Editing a minibinder against an Anoxybacillus rubrerythrin family protein

The binder covered a patch of helices and loops on its target, a rubrerythrin family protein from Anoxybacillus. This surface mixed hydrophobic side chains with a prominent arginine and an exposed stretch of backbone, and the 63-residue binder met it with a helix and a strand. The structures and outcomes described here were computed by a structural model and have not been verified by measurement.

Target sequence: MYYYDPYATYYREQPKTGSIRKLANDLLNGMKGEATAIHFYTQLMQLAKTNEEKLYISHALKDEQAHLQQFVHLYISLFGAQPVYQAESKTFSSFAEGLKIAREDEFEAYEQYRNTYLSTHDQHIRDVFFRAMTDEIEHALRFSILALEQARS

Starting binder: MSKPKFLTLTFSFRLRDKNGREHLFVMTLRVPKSDDDSDQALHQKAMDIFLDAYDDFEEELQA

Predicted complex (target, then binder):
Amino acid sequence: MYYYDPYATYYREQPKTGSIRKLANDLLNGMKGEATAIHFYTQLMQLAKTNEEKLYISHALKDEQAHLQQFVHLYISLFGAQPVYQAESKTFSSFAEGLKIAREDEFEAYEQYRNTYLSTHDQHIRDVFFRAMTDEIEHALRFSILALEQARS
Amino acid sequence: MSKPKFLTLTFSFRLRDKNGREHLFVMTLRVPKSDDDSDQALHQKAMDIFLDAYDDFEEELQA
């Protein structure tokens, strides 16, 4: 007869194993999100018309490329293996729709990275996620500005 | 009938015991692969196996 104790998993994971498993999954999810954003912003850039639109999208694109590199490097240094992740295909039918999707995705990424930042005591991991989460909220603001300007023109 | 295929993955993680001594836990996994398996799914399966074994090793090391 097998006994299942719902708290047994909690106690086994609480100090270290749960944190490491969560961190591995957070990094892989972050890499997927960053790769998705890179592909999406590359497409969005093709529809940008004003210098401001091009500047904001290219700034975000450059930051997402840096975040992906930092996450991959951190994963390899921690786990000794190359990560495996794949960008999602996202489509949009207009520049305005693309800006709305980008803004929503940046808010979600901010919250996900903040959760990881709050869940680790390692200062280097915290610094990586602090940079990423603060960049994402800045991007959400910039895309919000562009979306408002698009609606008024 | 085709032979089984495998994907070979090696993971490592550094940890310290209660005396401050550094250890490197390394595990090489041969994970069965079918034509339906994505590389991402096999990587996740291998990572889960590694982390389960790591938990047992870490617990023994801190005993």

The binder's first strand lay along the target's Phe79 and Ala81, while its helix ran from the target's Pro83 and Val84, past Tyr75 and Ala24, to Arg21, Ile20 and Thr17. A script chose the edits, all of them in the binder. Each mutant was built from and compared with the best design so far, called the reference, which initially was the starting binder.

The first mutant was Asp52Glu + Gln62Ile. Asp52 formed a salt bridge with the target's Arg21, and Gln62 grazed its Lys16. The mutant scored below the reference, and the model could not place it reliably. Glutamate keeps the charge but reaches farther, while isoleucine removes a polar group; either could have mattered.

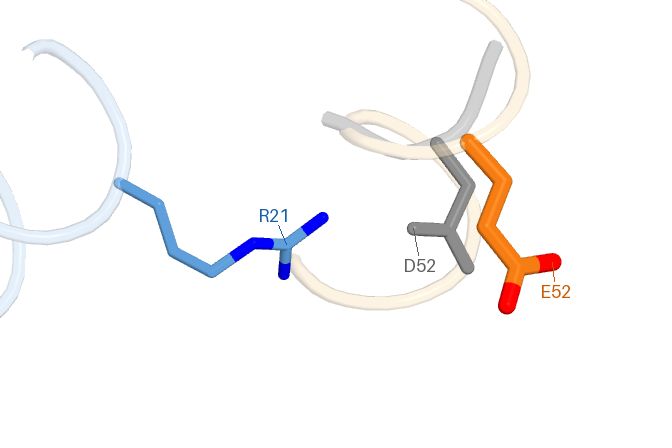
Asp52Glu near the target's Arg21, overlaid on the earlier pose, with the old side chain gray, the new one orange and target residues blue. These views use one predicted model apiece and draw its polar contacts as dashes; the text goes by what most predictions agree on, which may be fewer bonds.

In Phe11Leu + Glu59Trp, the phenylalanine had rested on the target's Ala81, and the glutamate had no regular partner. Predicted binding was weaker, with no dependable pose. Leucine may have covered Ala81 less well, or the bulky tryptophan may have been hard to accommodate.

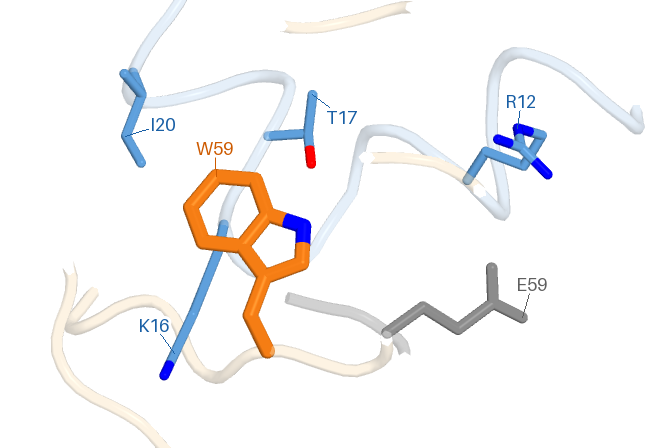
Glu59Trp overlaid on the earlier pose, with the target's Arg12, Lys16, Thr17 and Ile20.

Arg16Met + Tyr54Trp changed a strand residue with no lasting target contact and a tyrosine lying against the target's Ile20. This pair underperformed in silico and left the binder's position uncertain. A larger ring might fit poorly beside Ile20, but its effect could not be separated from the lost charge.

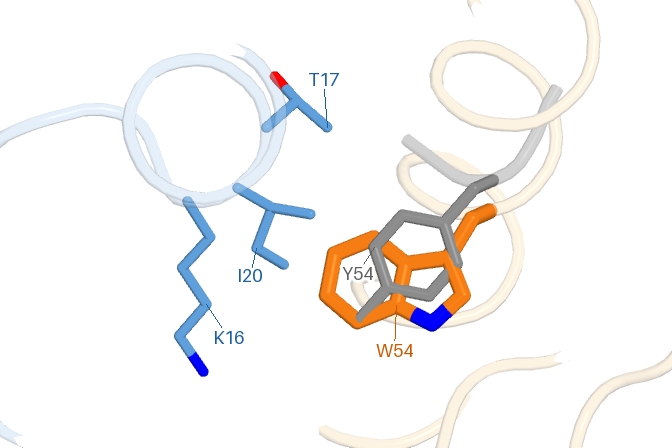
Tyr54Trp beside the target's Lys16, Thr17 and Ile20.

Phe50Asn replaced a ring that only brushed the target's Phe79. The edit was predicted to be harmful, and no convincing complex emerged. With so little direct contact to lose, one possibility is that the phenylalanine supported the binder's own hydrophobic core, a job asparagine does poorly.

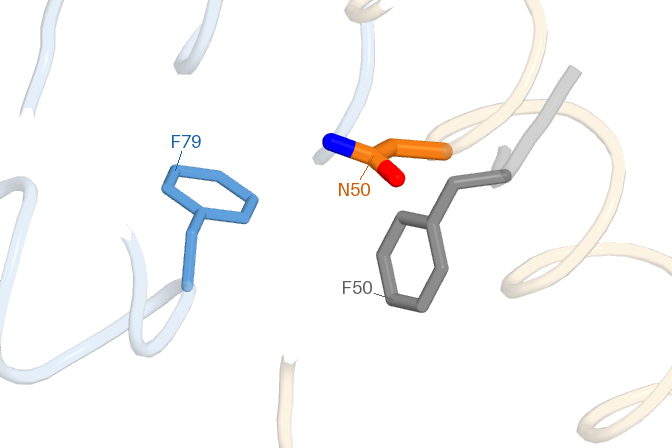
Phe50Asn overlaid on the earlier pose, near the target's Phe79.

Leu9Ala shortened a side chain on the first strand that had no steady contact with the target. It scored far above the reference and took its place. Ala9 had no partner either, but the binder's Gln40 now lay against the target's Tyr85 and hydrogen-bonded to the Gln86 backbone, while the binder's His43 reached the target's Leu28. The effect appeared indirect, perhaps through a change in how the binder's strand and helix settled together.

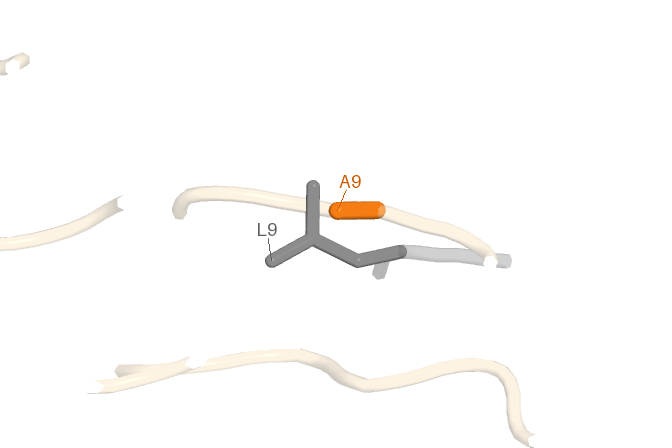
Leu9Ala, with no target residue close enough to be drawn.

His43Tyr + Gln44Ser altered neighbors on the helix. His43 sat among the target's Leu28, Tyr75, Pro83 and Val84 and hydrogen-bonded to Tyr75; Gln44 hydrogen-bonded to the target's Asn25. Predicted binding was much weaker, and the pose became unreliable. Tyrosine may have been too large for the histidine's niche, and serine too short to reach Asn25.

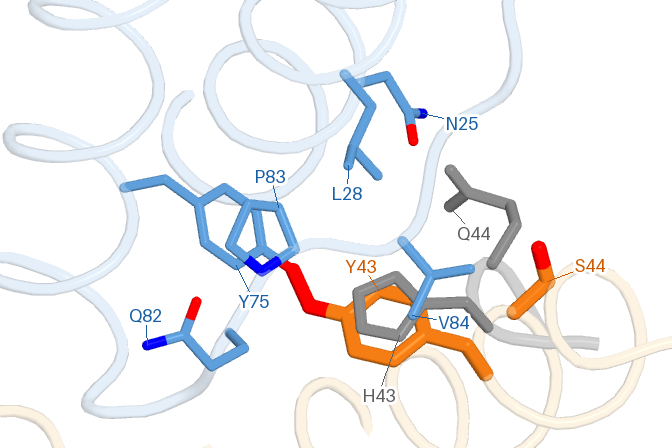
His43Tyr + Gln44Ser among the target's Asn25, Leu28, Tyr75, Pro83 and Val84.

Asp55Glu lengthened an acid that touched and hydrogen-bonded to the target's Thr17. The mutant scored level with the reference, which was retained. Glu55 formed a salt bridge with the target's Arg21 instead, the binder shifted, and its Tyr54 lost a hydrogen bond to the target's Gln14. Gain and loss may have canceled.

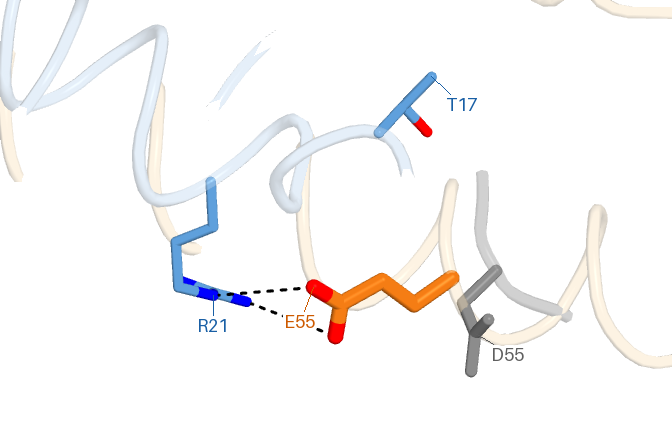
Asp55Glu with the target's Thr17 and Arg21.

Met47Tyr put a ring in place of a flexible side chain nestled against the target's Ala24, Tyr75 and Phe79. It underperformed badly in silico, with no trustworthy pose. A rigid tyrosine probably could not fit the space that methionine had filled at the center of the interface.

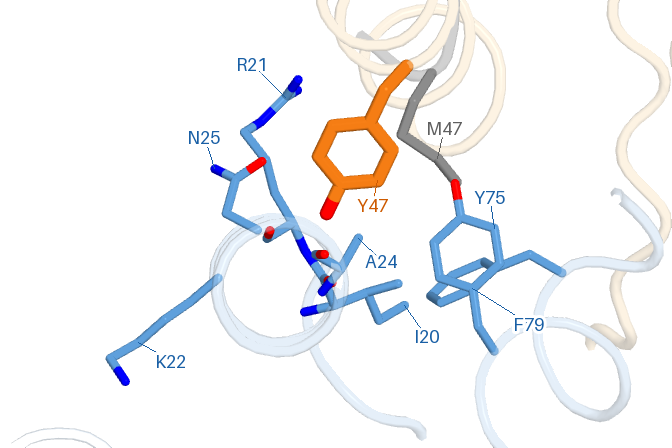
Met47Tyr overlaid on the earlier pose, with target residues including Ala24, Tyr75 and Phe79.

Phe13His + Met47Leu + Glu58Asp returned to that methionine, along with a phenylalanine lying on the target's Ile20 and Phe79 and a glutamate skimming its Gln14. The combination outperformed the reference in silico and was carried forward. His13 kept both contacts, added the target's Leu78 and hydrogen-bonded to that residue's backbone. Leu47 touched only Ala24, and Asp58 had no steady partner. Elsewhere, the binder's Asp55 gained a salt bridge to the target's Arg21, and Tyr54 lost its bond to Gln14. A ring that can both pack and hydrogen-bond plausibly suits the edge of this hydrophobic patch, though none of the edits was tested alone.

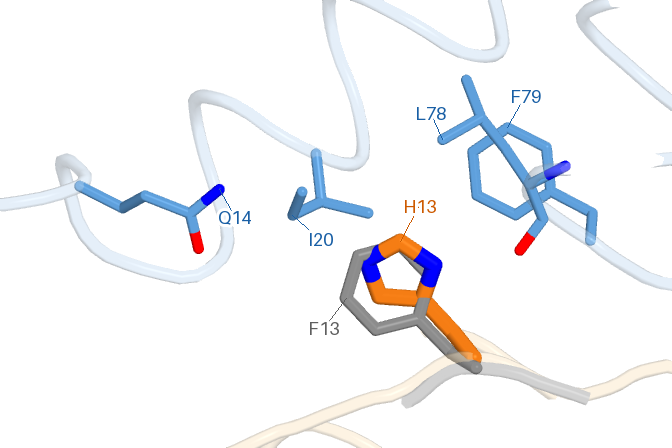
Phe13His with the target's Gln14, Ile20, Leu78 and Phe79.

Asp55Tyr replaced the acid now paired with the target's Arg21. It was predicted to be harmless but no improvement, so the reference stood. Tyr55 leaned on the target's Thr17 instead. The salt bridge seemed dispensable, perhaps because the binder's Asp48 and Asp52 also lay near that arginine.

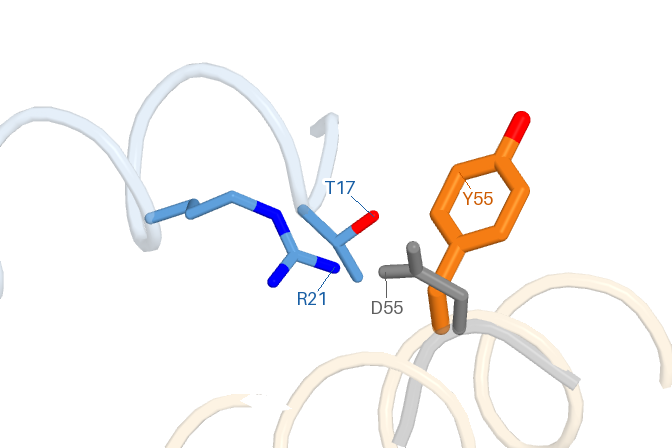
Asp55Tyr with the target's Thr17 and Arg21.

Asp48Gln + Leu51Ala changed another acid bridged to the target's Arg21 and a leucine packed against its Ile20 and Arg21. The mutant scored far below the reference. Gln48 touched Arg21 without a salt bridge, and Ala51 kept both neighbors with less surface to offer. The binder moved, losing His43's packing on the target's Tyr75 and Gln44's bond to Asn25. Removing charge and bulk together probably loosened the helix.

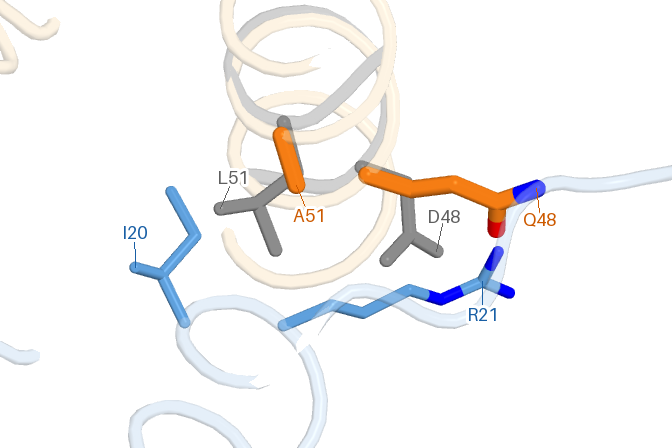
Asp48Gln + Leu51Ala with the target's Ile20 and Arg21, the old binder overlaid on the new pose.

In Leu47Tyr + Asp48Glu + Asp55Met, the leucine had touched the target's Ala24, and both aspartates had paired with its Arg21. The set was predicted to be very harmful and gave no settled pose. Tyr47 was the leading suspect, having done similar damage alone, although the other edits may have contributed.

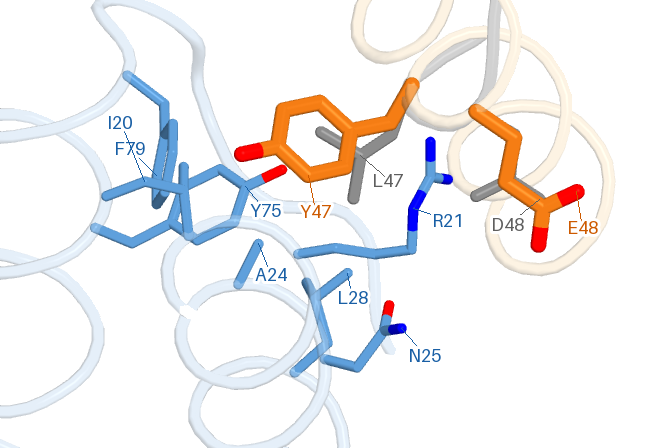
Leu47Tyr + Asp48Glu overlaid on the earlier pose, with target residues including Arg21, Ala24, Tyr75 and Phe79.

Gln40Tyr replaced the glutamine that lay on the target's Tyr85 and bonded to the Gln86 backbone. Predicted binding weakened. Tyr40 touched the target's Val84 instead, and the binder lost the links from His43 to Leu28, Gln44 to Asn25 and Asp55 to Arg21. Such scattered losses suggested that the large ring disturbed the seating of the helix.

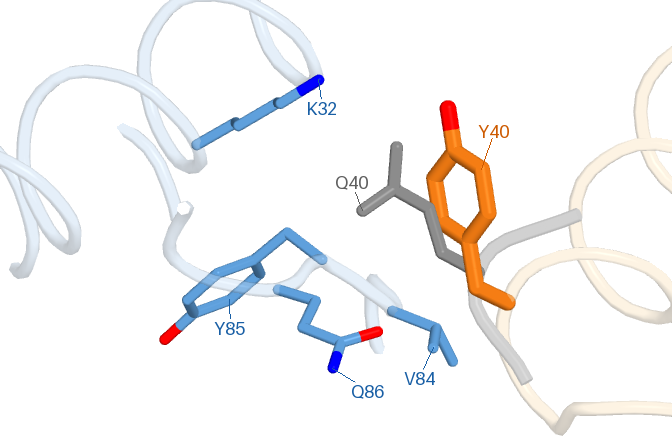
Gln40Tyr with the target's Lys32, Val84, Tyr85 and Gln86.

Asp39Leu made a residue that just grazed the target's Val84 hydrophobic. The mutant scored about the same as the reference and was not kept. Leu39 did pack against Val84, but contact at this margin apparently added little.

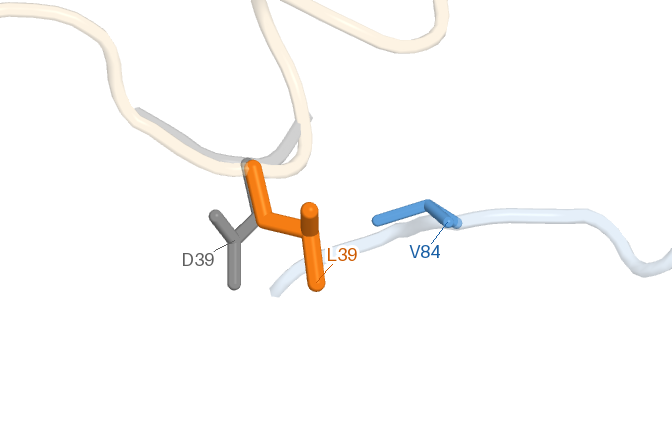
Asp39Leu beside the target's Val84.

His43Ile changed, on its own, the histidine bonded to the target's Tyr75 and surrounded by Leu28, Pro83 and Val84. Predicted binding became far weaker. Ile43 reached only Val84, and the binder shifted, losing the links from Gln40 to the target's Gln86, Leu47 to Ala24 and Asp55 to Arg21. This niche seemed to need histidine's compact, flat, polar ring, which a branched hydrocarbon could not imitate.

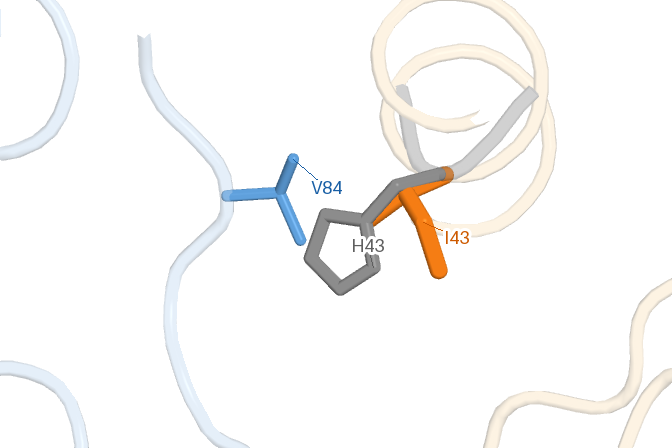
His43Ile near the target's Val84, the old binder overlaid on the new pose.

Gln40Met + Asp48Asn edited the glutamine touching the target's Tyr85 and Gln86 and an aspartate paired with its Arg21. The pair underperformed in silico. Met40 stayed on Tyr85 without the backbone hydrogen bond, and Asn48 held Arg21 through a neutral hydrogen bond. The missing charge may have been costly, or the long, nonpolar methionine may have fitted poorly.

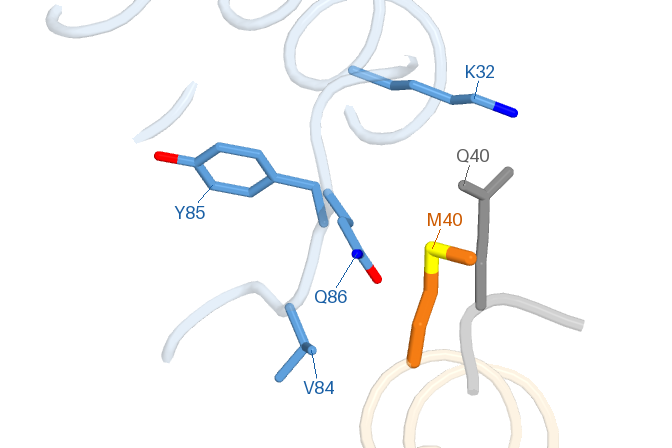
Gln40Met with the target's Lys32, Val84, Tyr85 and Gln86.

Leu51Gln put a polar group where leucine had covered the target's Ile20 and Arg21. It scored well below the reference. Gln51 touched and hydrogen-bonded to Arg21, but left Ile20, and the pose moved. The new bond apparently could not replace hydrophobic packing, which agreed with the earlier mutant containing Ala51.

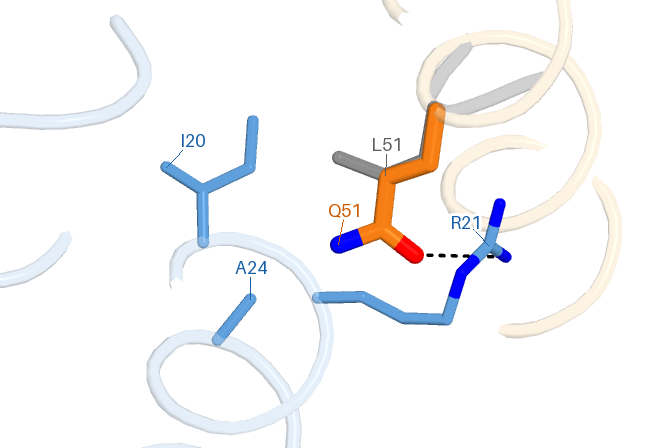
Leu51Gln with the target's Ile20, Arg21 and Ala24.

Glu22Pro + Gln40Ala combined a second-strand position with no steady target contact and the glutamine against the target's Tyr85 and Gln86. Predicted binding was stronger, and the mutant became the reference. Ala40 gave up the hydrogen bond but packed on both Val84 and Tyr85, while Pro22 remained without a partner. A small side chain may have let the helix sit snugly against the target's loop, or proline may have stiffened the binder; the credit could not be divided.

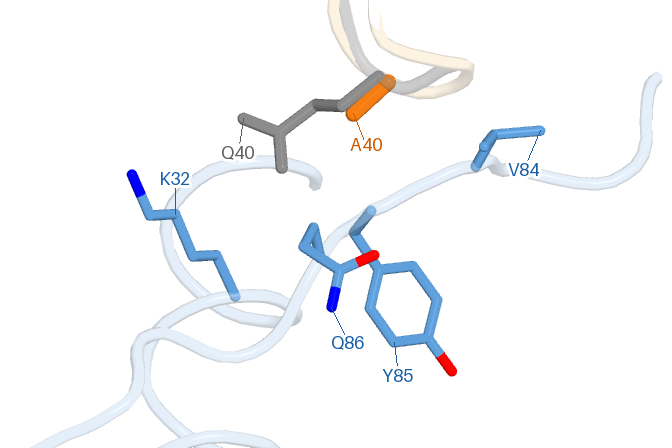
Gln40Ala with the target's Lys32, Val84, Tyr85 and Gln86.

His23Tyr + Asp55Glu changed another second-strand residue lacking a target partner and the aspartate bridged to the target's Arg21. The edits were predicted to be neutral and were left out. Tyr23 made no lasting contact and Glu55 kept the salt bridge, so the interface was much as before.

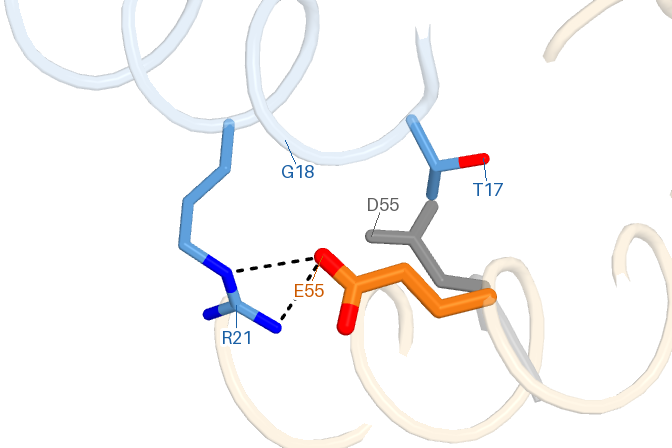
Asp55Glu with the target's Thr17, Gly18 and Arg21.

The best design overall carried Leu9Ala + Phe13His + Glu22Pro + Gln40Ala + Met47Leu + Glu58Asp. It scored far above the starting binder, and its interface was predicted with confidence.

Final binder: MSKPKFLTATFSHRLRDKNGRPHLFVMTLRVPKSDDDSDAALHQKALDIFLDAYDDFDEELQA

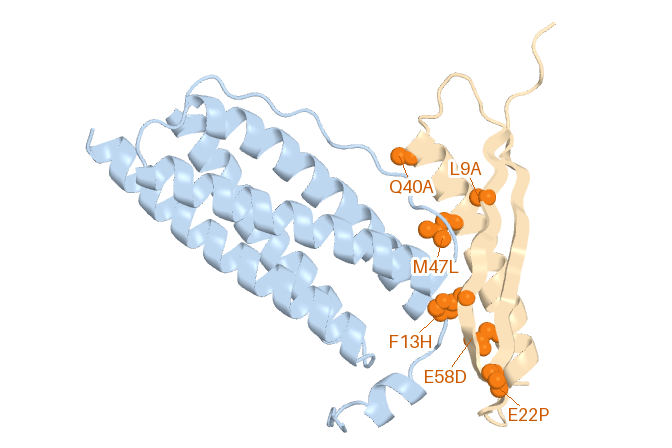
The final complex, with the target pale blue, the binder pale orange and side chains that differ from the start as orange spheres.

For this target, the predictions favored a closely fitted helix. The clearest preferences were for histidine at binder position 43, hydrogen-bonded to the target's Tyr75, and a hydrophobic leucine at 51, covering the target's Ile20 and Arg21. Position 47 accepted methionine or leucine over the target's Ala24. Around the target's Arg21 the best design kept aspartates at 48, 52 and 55. Every mutant that changed 48 or 52 scored lower, though always with other edits present, whereas 55 tolerated glutamate or tyrosine. The binder also retained Gln44 against the target's Asn25 and Tyr54 against its Ile20.

Along the strand, the favored design kept Phe11 on the target's Ala81 and a backbone hydrogen bond from Ser12 to the target's Phe79. Histidine at 13 and alanine at 40 suited the target's loop regions and neighboring helix, but both arrived in combinations. Alanine at 9 was strongly favored without any steady contact of its own, so the binder's interior deserves attention too. The predictions argued against tyrosine at 40 or 47, isoleucine at 43, and polar replacements such as asparagine at 50 or glutamine at 51.